User: The target is S100-A4, a small calcium-binding protein, here from birds (Neognathae), and the binder is an 87-residue minibinder.

Target sequence: MACPLEQALAVVVATFHKYSGNEGDKYKLNKAELKELLTKELPSFSKQTSEESLQKLMSSLDCNSDSEVDFQEYVTFLACMAMMCNDFFQDLPDKMPRRK

Starting binder sequence: SSSSAAQIKQQIRITKILITIAEVFKLQFKAKLKELKEELKEAKEEGDEEEAEEIEELIEKAKIFIVILEVKIKELEEELKELKKMQ

In silico complex, binder last:
């Protein structure tokens, strides 16, 4: 087994490709593929995400307005999530659920 | 100078993403707070004092995190406003 951090990086990459590539550009996520990724892979986040918030996220991630999310935009989103979680890490009790 | 403009545009994008994520996280904690209050009521009705104390501690932490997120959103919104002035 690879180390936990190496496993996490592999999962990040594999998750993107699991949902990309069914239409047109195999290395980008269209809106439906991104929504499916969020719903299946980040369910706690997606469950509490209103349709309005999801639209805002899509608009912010799609920096070149091509209605698709490339790998860099996807990693940027995950980095932003990790940064937000880090703000709370030292104050989070062991019993408090962590967000994905 | 055009490099500076590109950096500001990127900062605006990152800040918008952070605001949206923080708003979703706040909703997650609010939902968890509601769930914990229901669990506290059940623990008290069953007389499980140890569980009730653990749940009360989690409720207090969730309330603290909601406040932290509200402050963070306000800070990010101010940062976004300042960045847009630089465009």
């Amino acid at each position: 087994m690879a180390c936990p951090l190496e496993q996490a990086l592999a999962v990040v990459v594999a998750t993107f490709h699991k949902y990309s590539g069914n239409e047109g550009d195999k290395y980008k996520l269209n809106k439906a593929e991104l929504k499916e990724l969020l719903t299946k892979e980040l369910p706690s986040f997606s469950k509490q995400t209103s349709e309005e918030s999801l639209q805002k996220l899509m608009s912010s991630l799609d920096c070149n307005s091509d209605s698709e999310v490339d790998f860099q935009e996807y990693v940027t989103f995950l980095a932003c999530m990790a940064m937000m979680c880090n703000d709370f890490f030292q104050d989070l009790p062991d019993k408090m659920p962590r967000r994905k | 100078s055009s490099s500076s403009a590109a950096q500001i545009k990127q900062q605006i994008r990152i800040t918008k993403i952070l605001i949206t994520i923080a708003e979703v996280f706040k909703l997650q904690f609010k939902a968890k707070l509601k769930e914990l209050k229901e669990e506290l009521k059940e623990a008290k009705e069953e007389g499980d004092e140890e569980e009730a104390e653990e749940i009360e501690e989690l409720i207090e932490k969730a309330k603290i995190f909601i406040v932290i997120l509200e402050v963070k959103i306000k800070e990010l919104e101010e940062e976004l406003k300042e960045l847009k002035k630089m465009q």

What does the site look like?

Reply: It is a mostly helical surface, where the target's F45, L57, L61, F77, C80, M81, M84 and F88 form a nonpolar stretch bordered by polar and charged residues. The binder lays its first helix along this stretch, while its second helix meets the region around the target's F88. Every structure and every effect on binding described here comes from a computer prediction, not a measurement.

User: The first mutant is I68->M, on the binder's second helix, where the isoleucine rests against the target's F88. Would you keep it or drop it?

Reply: Keep it; predicted binding improves, making this the best design so far. M68 still touches F88. Elsewhere, binder K61 reaches target L92, and binder T20 leaves target L57. The flexible, unbranched methionine may fit the aromatic ring more comfortably.

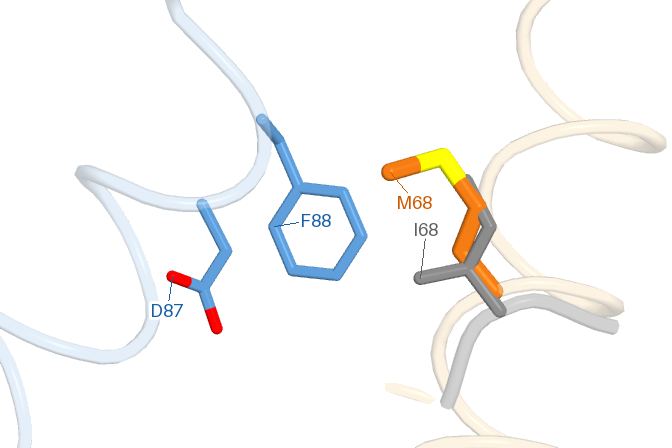
The I68->M change beside the target's D87 and F88, with the old side chain gray, the new one orange and target residues blue. Here and below, any dashes link polar atoms that lie close in one sampled model; the text counts only contacts that most of the models share.

User: Binder Q28, on the first helix, touches the target's S44, F45 and Q48 and hydrogen-bonds to the S44 backbone. Would Q28->M be worth keeping?

Reply: Yes, modelled binding improves, so it is carried forward with M68. Methionine touches the same three residues without the hydrogen bond, and binder K61 loses target L92. Nonpolar contact beside F45 is probably worth more here than a bond that water could also supply.

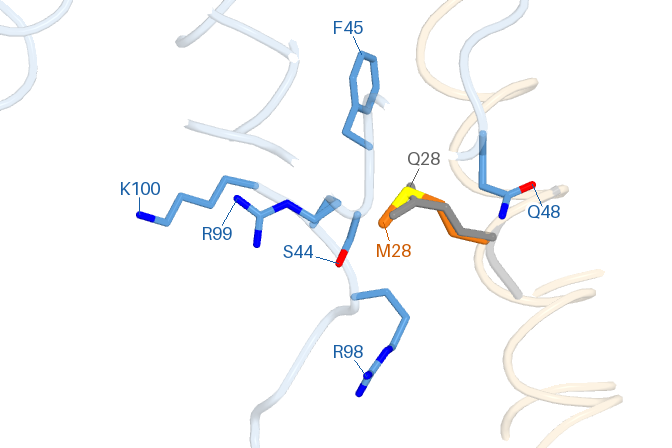
The Q28->M change with the target's S44, F45 and Q48.

User: Binder E39, further along that helix, has no steady contact with the target. Does binding go down after E39->D?

Reply: No, it is predicted to stay level, and E39 remains. Aspartate keeps the charge and also finds no lasting partner, so the interface probably feels little difference.

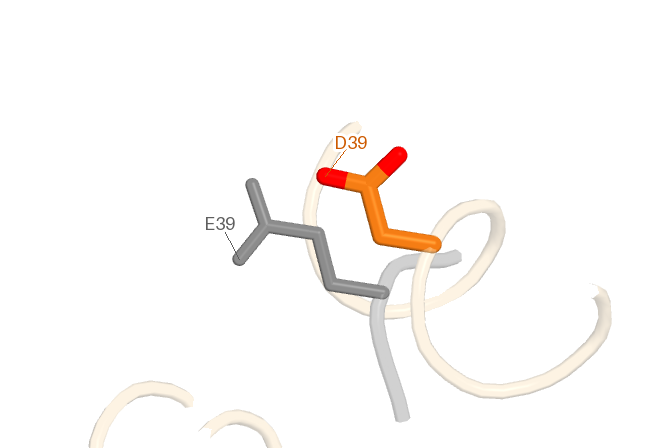
The E39->D change, with no target residue near enough to be drawn.

User: L58, on the binder's second helix, also lacks a steady target contact. Keep or drop L58->W?

Reply: Either way; computed binding doesn't shift, so L58 stays. Tryptophan reaches P93, K95 and M96 in the target's tail, but contact with a likely mobile segment may be worth little.

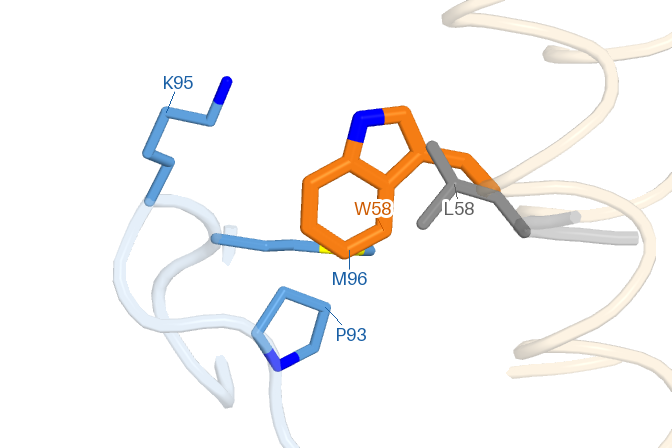
The L58->W change with the target's P93, K95 and M96.

User: Binder I14, on the first helix, lies against the target's C80. If I14->R were adopted, would it be worth keeping?

Reply: No, predicted binding declines. Arginine touches target M83 instead, and binder F65 loses target F88. A charged group probably suits this nonpolar patch less well than isoleucine does.

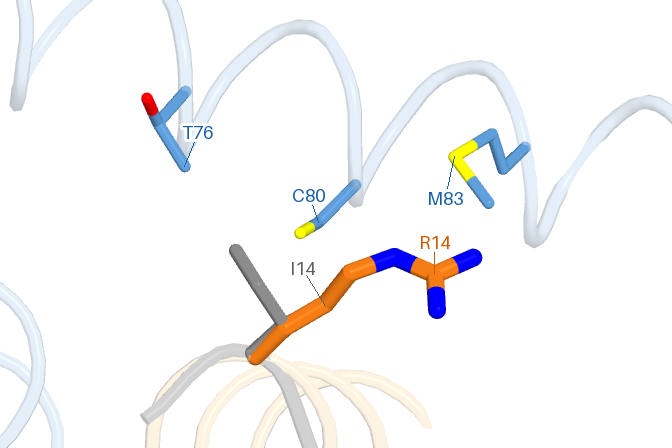
The I14->R change with the target's T76, C80 and M83.

User: V24, midway along the binder's first helix, touches the target's F45 and Q48. Does V24->Y lower binding?

Reply: Yes, predicted binding falls sharply. Tyrosine adds target S44, but the binder shifts position: its R13 loses a hydrogen bond to the target's S60 backbone, its T20 leaves S53, and its I21 leaves F45. The ring is probably too large for the space valine fills.

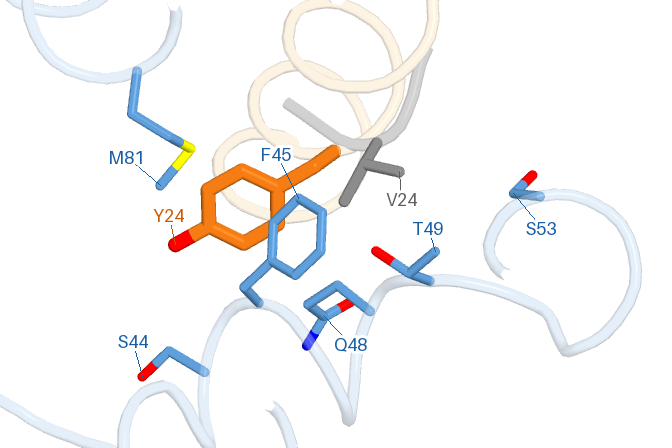
The V24->Y change with the target's S44, F45, Q48 and S53.

User: Its neighbour F25 sits among the target's F45, M81, M84 and C85. Would you keep F25->I or drop it?

Reply: Drop it; modelled binding suffers. Of those four, isoleucine holds only M84, although binder V24 gains target T49 and binder K72 gains target M84. This hollow seems to need the reach and breadth of the ring.

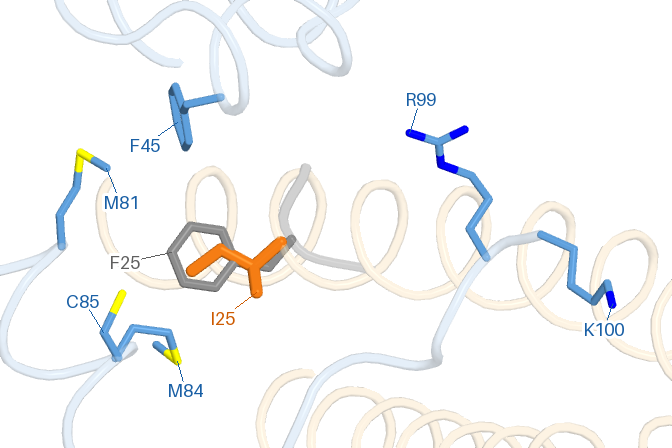
The F25->I change with the target's F45, M81, M84 and C85.

User: Binder F65, on the second helix, contacts the target's F88 and L92. Is F65->K worth adopting?

Reply: Yes, predicted binding improves, and it joins M28 and M68 in the best design so far. Lysine still lies against F88 and forms a salt bridge with target D91. Binder F25 gains target F89, and binder F29 gains F88 and F89, while binder A22 leaves target M84 and binder K72 loses its salt bridge with target D87. Lysine may suit this border by offering carbons to the ring and a charge to the acid, though the rearranged aromatic contacts could also explain the gain.

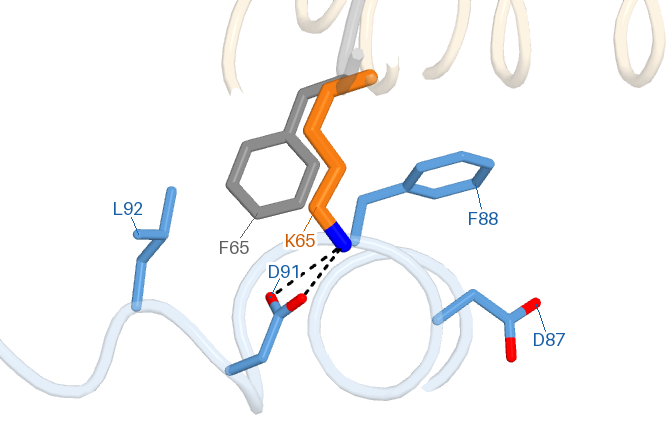
The F65->K change with the target's D87, F88, D91 and L92.

User: With K65 in place, binder L58 still has no regular partner on the target. Does binding drop with L58->W in this setting?

Reply: No, it is expected to hold level, so leucine stays. Tryptophan now touches only target K95, again suggesting that reaching the tail adds little.

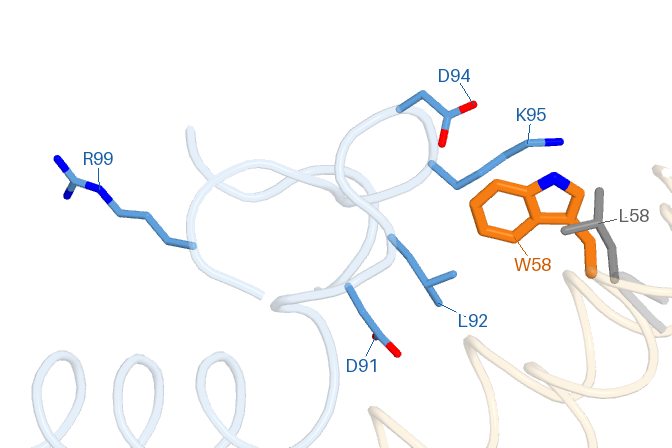
The L58->W change with the target's D91, L92, D94 and K95.

User: Binder L18, on the first helix, rests on the target's C80 and M84. Keep or drop L18->W?

Reply: Drop it; predicted binding suffers badly. Tryptophan retains both contacts and adds target M83, so the contacts alone don't explain the loss. Its bulk may be hard to fit where the helices lie close together.

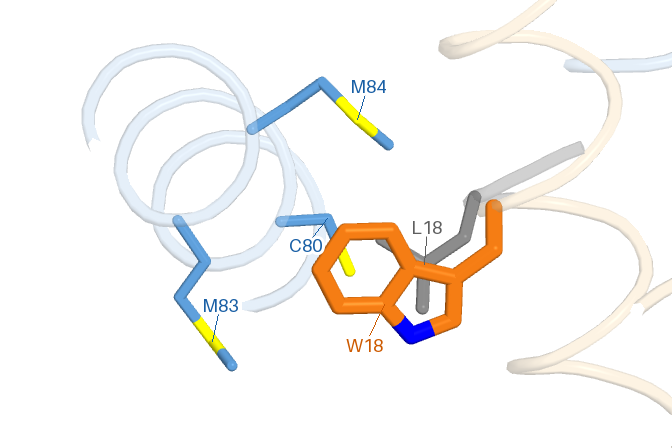
The L18->W change with the target's C80, M83 and M84.

User: Next to it, binder I17 touches the target's S60, L61 and C80. Would I17->V be worth keeping?

Reply: Not especially; computed binding barely changes, and I17 stays. Valine keeps those contacts and adds target L57, while binder R13 loses its hydrogen bond to the target's L61 backbone. A slightly smaller branched side chain apparently does the same job.

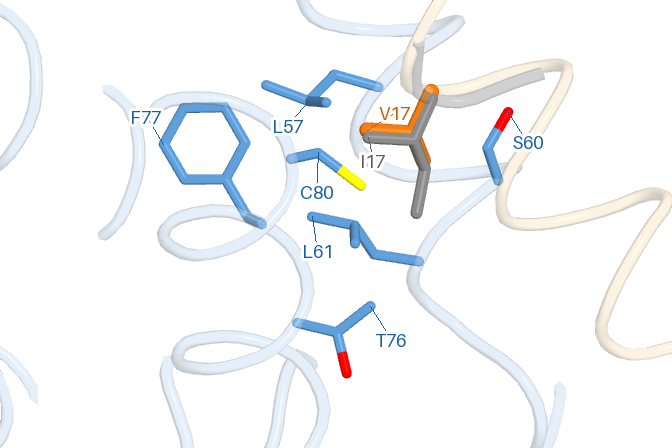
The I17->V change with the target's L57, S60, L61 and C80.

User: Besides making that hydrogen bond, R13 on the binder's first helix touches the target's S60 and C63. Does binding go down after R13->L?

Reply: Yes, it is predicted to go down. Leucine keeps only C63. The hydrogen bond also disappears in the previous mutant without clear cost, so arginine's value may lie more broadly in its length and polarity at this edge of the site.

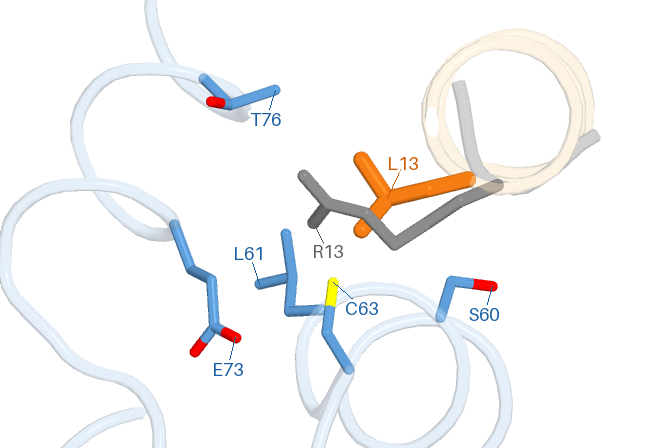
The R13->L change with the target's S60, L61, C63 and E73.

User: Binder T20, on the same helix, contacts the target's S53. Would you keep T20->I or drop it?

Reply: Either way; modelled binding is about the same, so threonine remains. Isoleucine trades S53 for the target's K56 and L57, plausibly an even exchange.

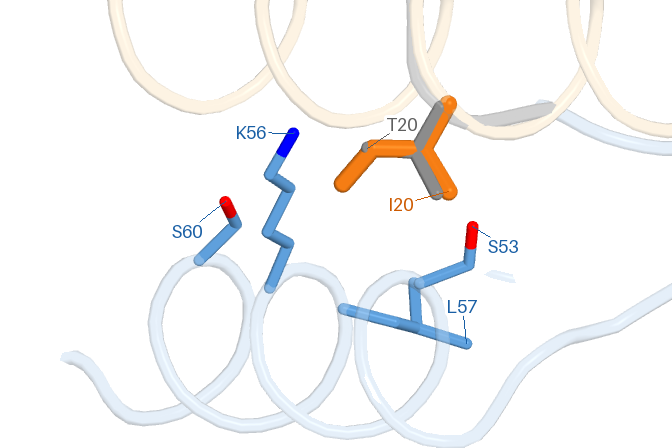
The T20->I change with the target's S53, K56, L57 and S60.

User: In the best design so far, binder E39 still makes no lasting target contact. Would E39->D be worth adopting now?

Reply: Not especially; predicted binding hardly moves, and E39 stays. Aspartate makes no steady contact either, as fits a position outside the interface.

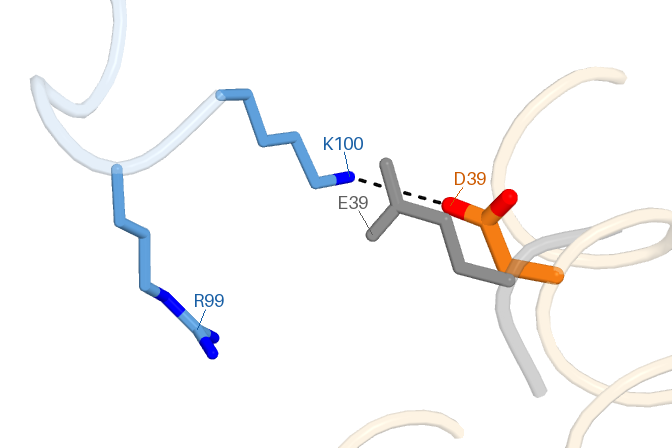
The E39->D change with the target's R99 and K100.

User: Back at binder L58, which has no steady hold on the target, does L58->Q reduce binding?

Reply: No, computed binding stays level, and leucine is retained. Glutamine finds no partner either. The salt bridge between binder K65 and target D91 disappears, which suggests that the bridge alone does not account for lysine's benefit.

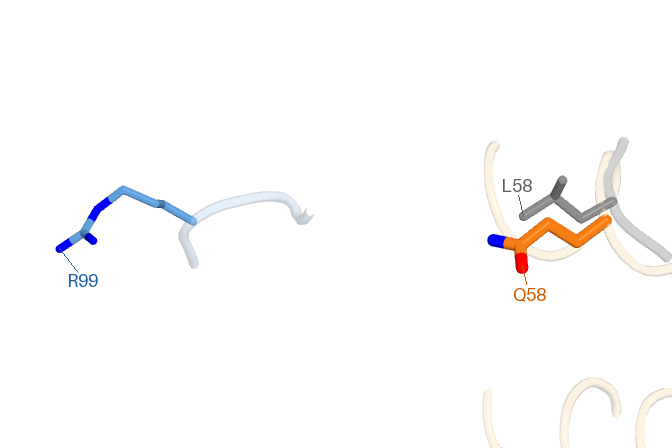
The L58->Q change with the target's R99.

User: In the best design so far, binder K65 lies on the target's F88 and pairs with its D91. Keep or drop K65->W?

Reply: Drop it; predicted binding suffers. Tryptophan keeps F88 but cannot form the salt bridge. The binder's I14, A22 and K72 regain the target's C80, M84 and D87 respectively, while its R13, F25 and F29 lose S60, F89 and F88. Both aromatic residues at position 65 fare worse than lysine, perhaps because a ring there hinders the binder's F25 and F29 from settling against the target's phenylalanines.

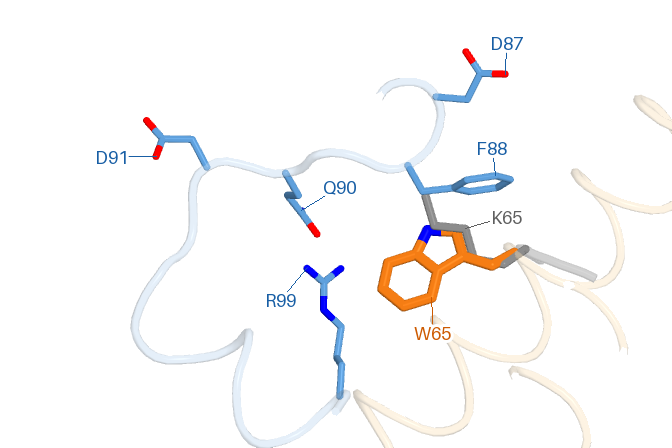
The K65->W change with the target's D87, F88, Q90 and D91.

User: Which design comes out best overall?

Reply: The one combining Q28->M, F65->K and I68->M. Its predicted binding is far better than that of the starting design, and its interface is modelled with confidence.

Final binder sequence: SSSSAAQIKQQIRITKILITIAEVFKLMFKAKLKELKEELKEAKEEGDEEEAEEIEELIEKAKIKIVMLEVKIKELEEELKELKKMQ

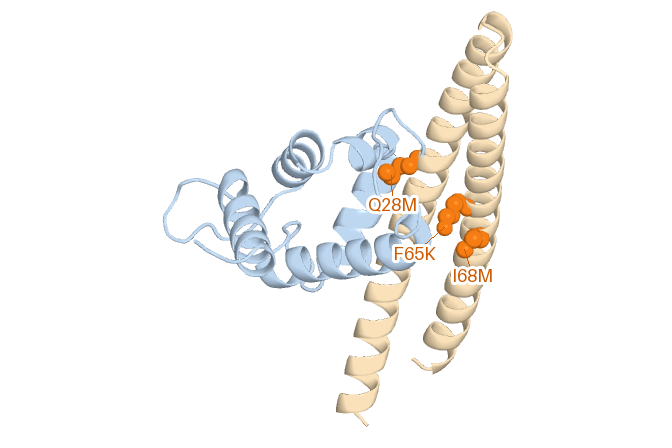
The whole final complex, with the target pale blue, the binder pale orange and the side chains changed by Q28->M, F65->K and I68->M as orange spheres.

User: So what does this target want from a binder?

Reply: The predictions favor a closely fitted nonpolar face on the first helix. Binder I21, which no mutant alters, sits centrally against the target's F45, F77, C80, M81 and M84. Around it, size matters: the binder does best with leucine at 18, a small valine at 24, an aromatic ring at 25 and methionine rather than glutamine at 28. Isoleucine or valine serves at 17, and arginine is preferred at 13, by the target's S60 and C63.

On the second helix, they favor flexible side chains around the target's F88: methionine at 68 and lysine at 65, within reach of the target's D91.

They weigh most heavily against bulky rings at binder positions 18 and 24, and also against arginine at 14, leucine at 13, isoleucine at 25 and aromatics at 65. The changes at 20, 39 and 58 make little predicted difference, even when they add contacts, so a good fit over the target's nonpolar centre appears to count for more than touching extra residues at its edges.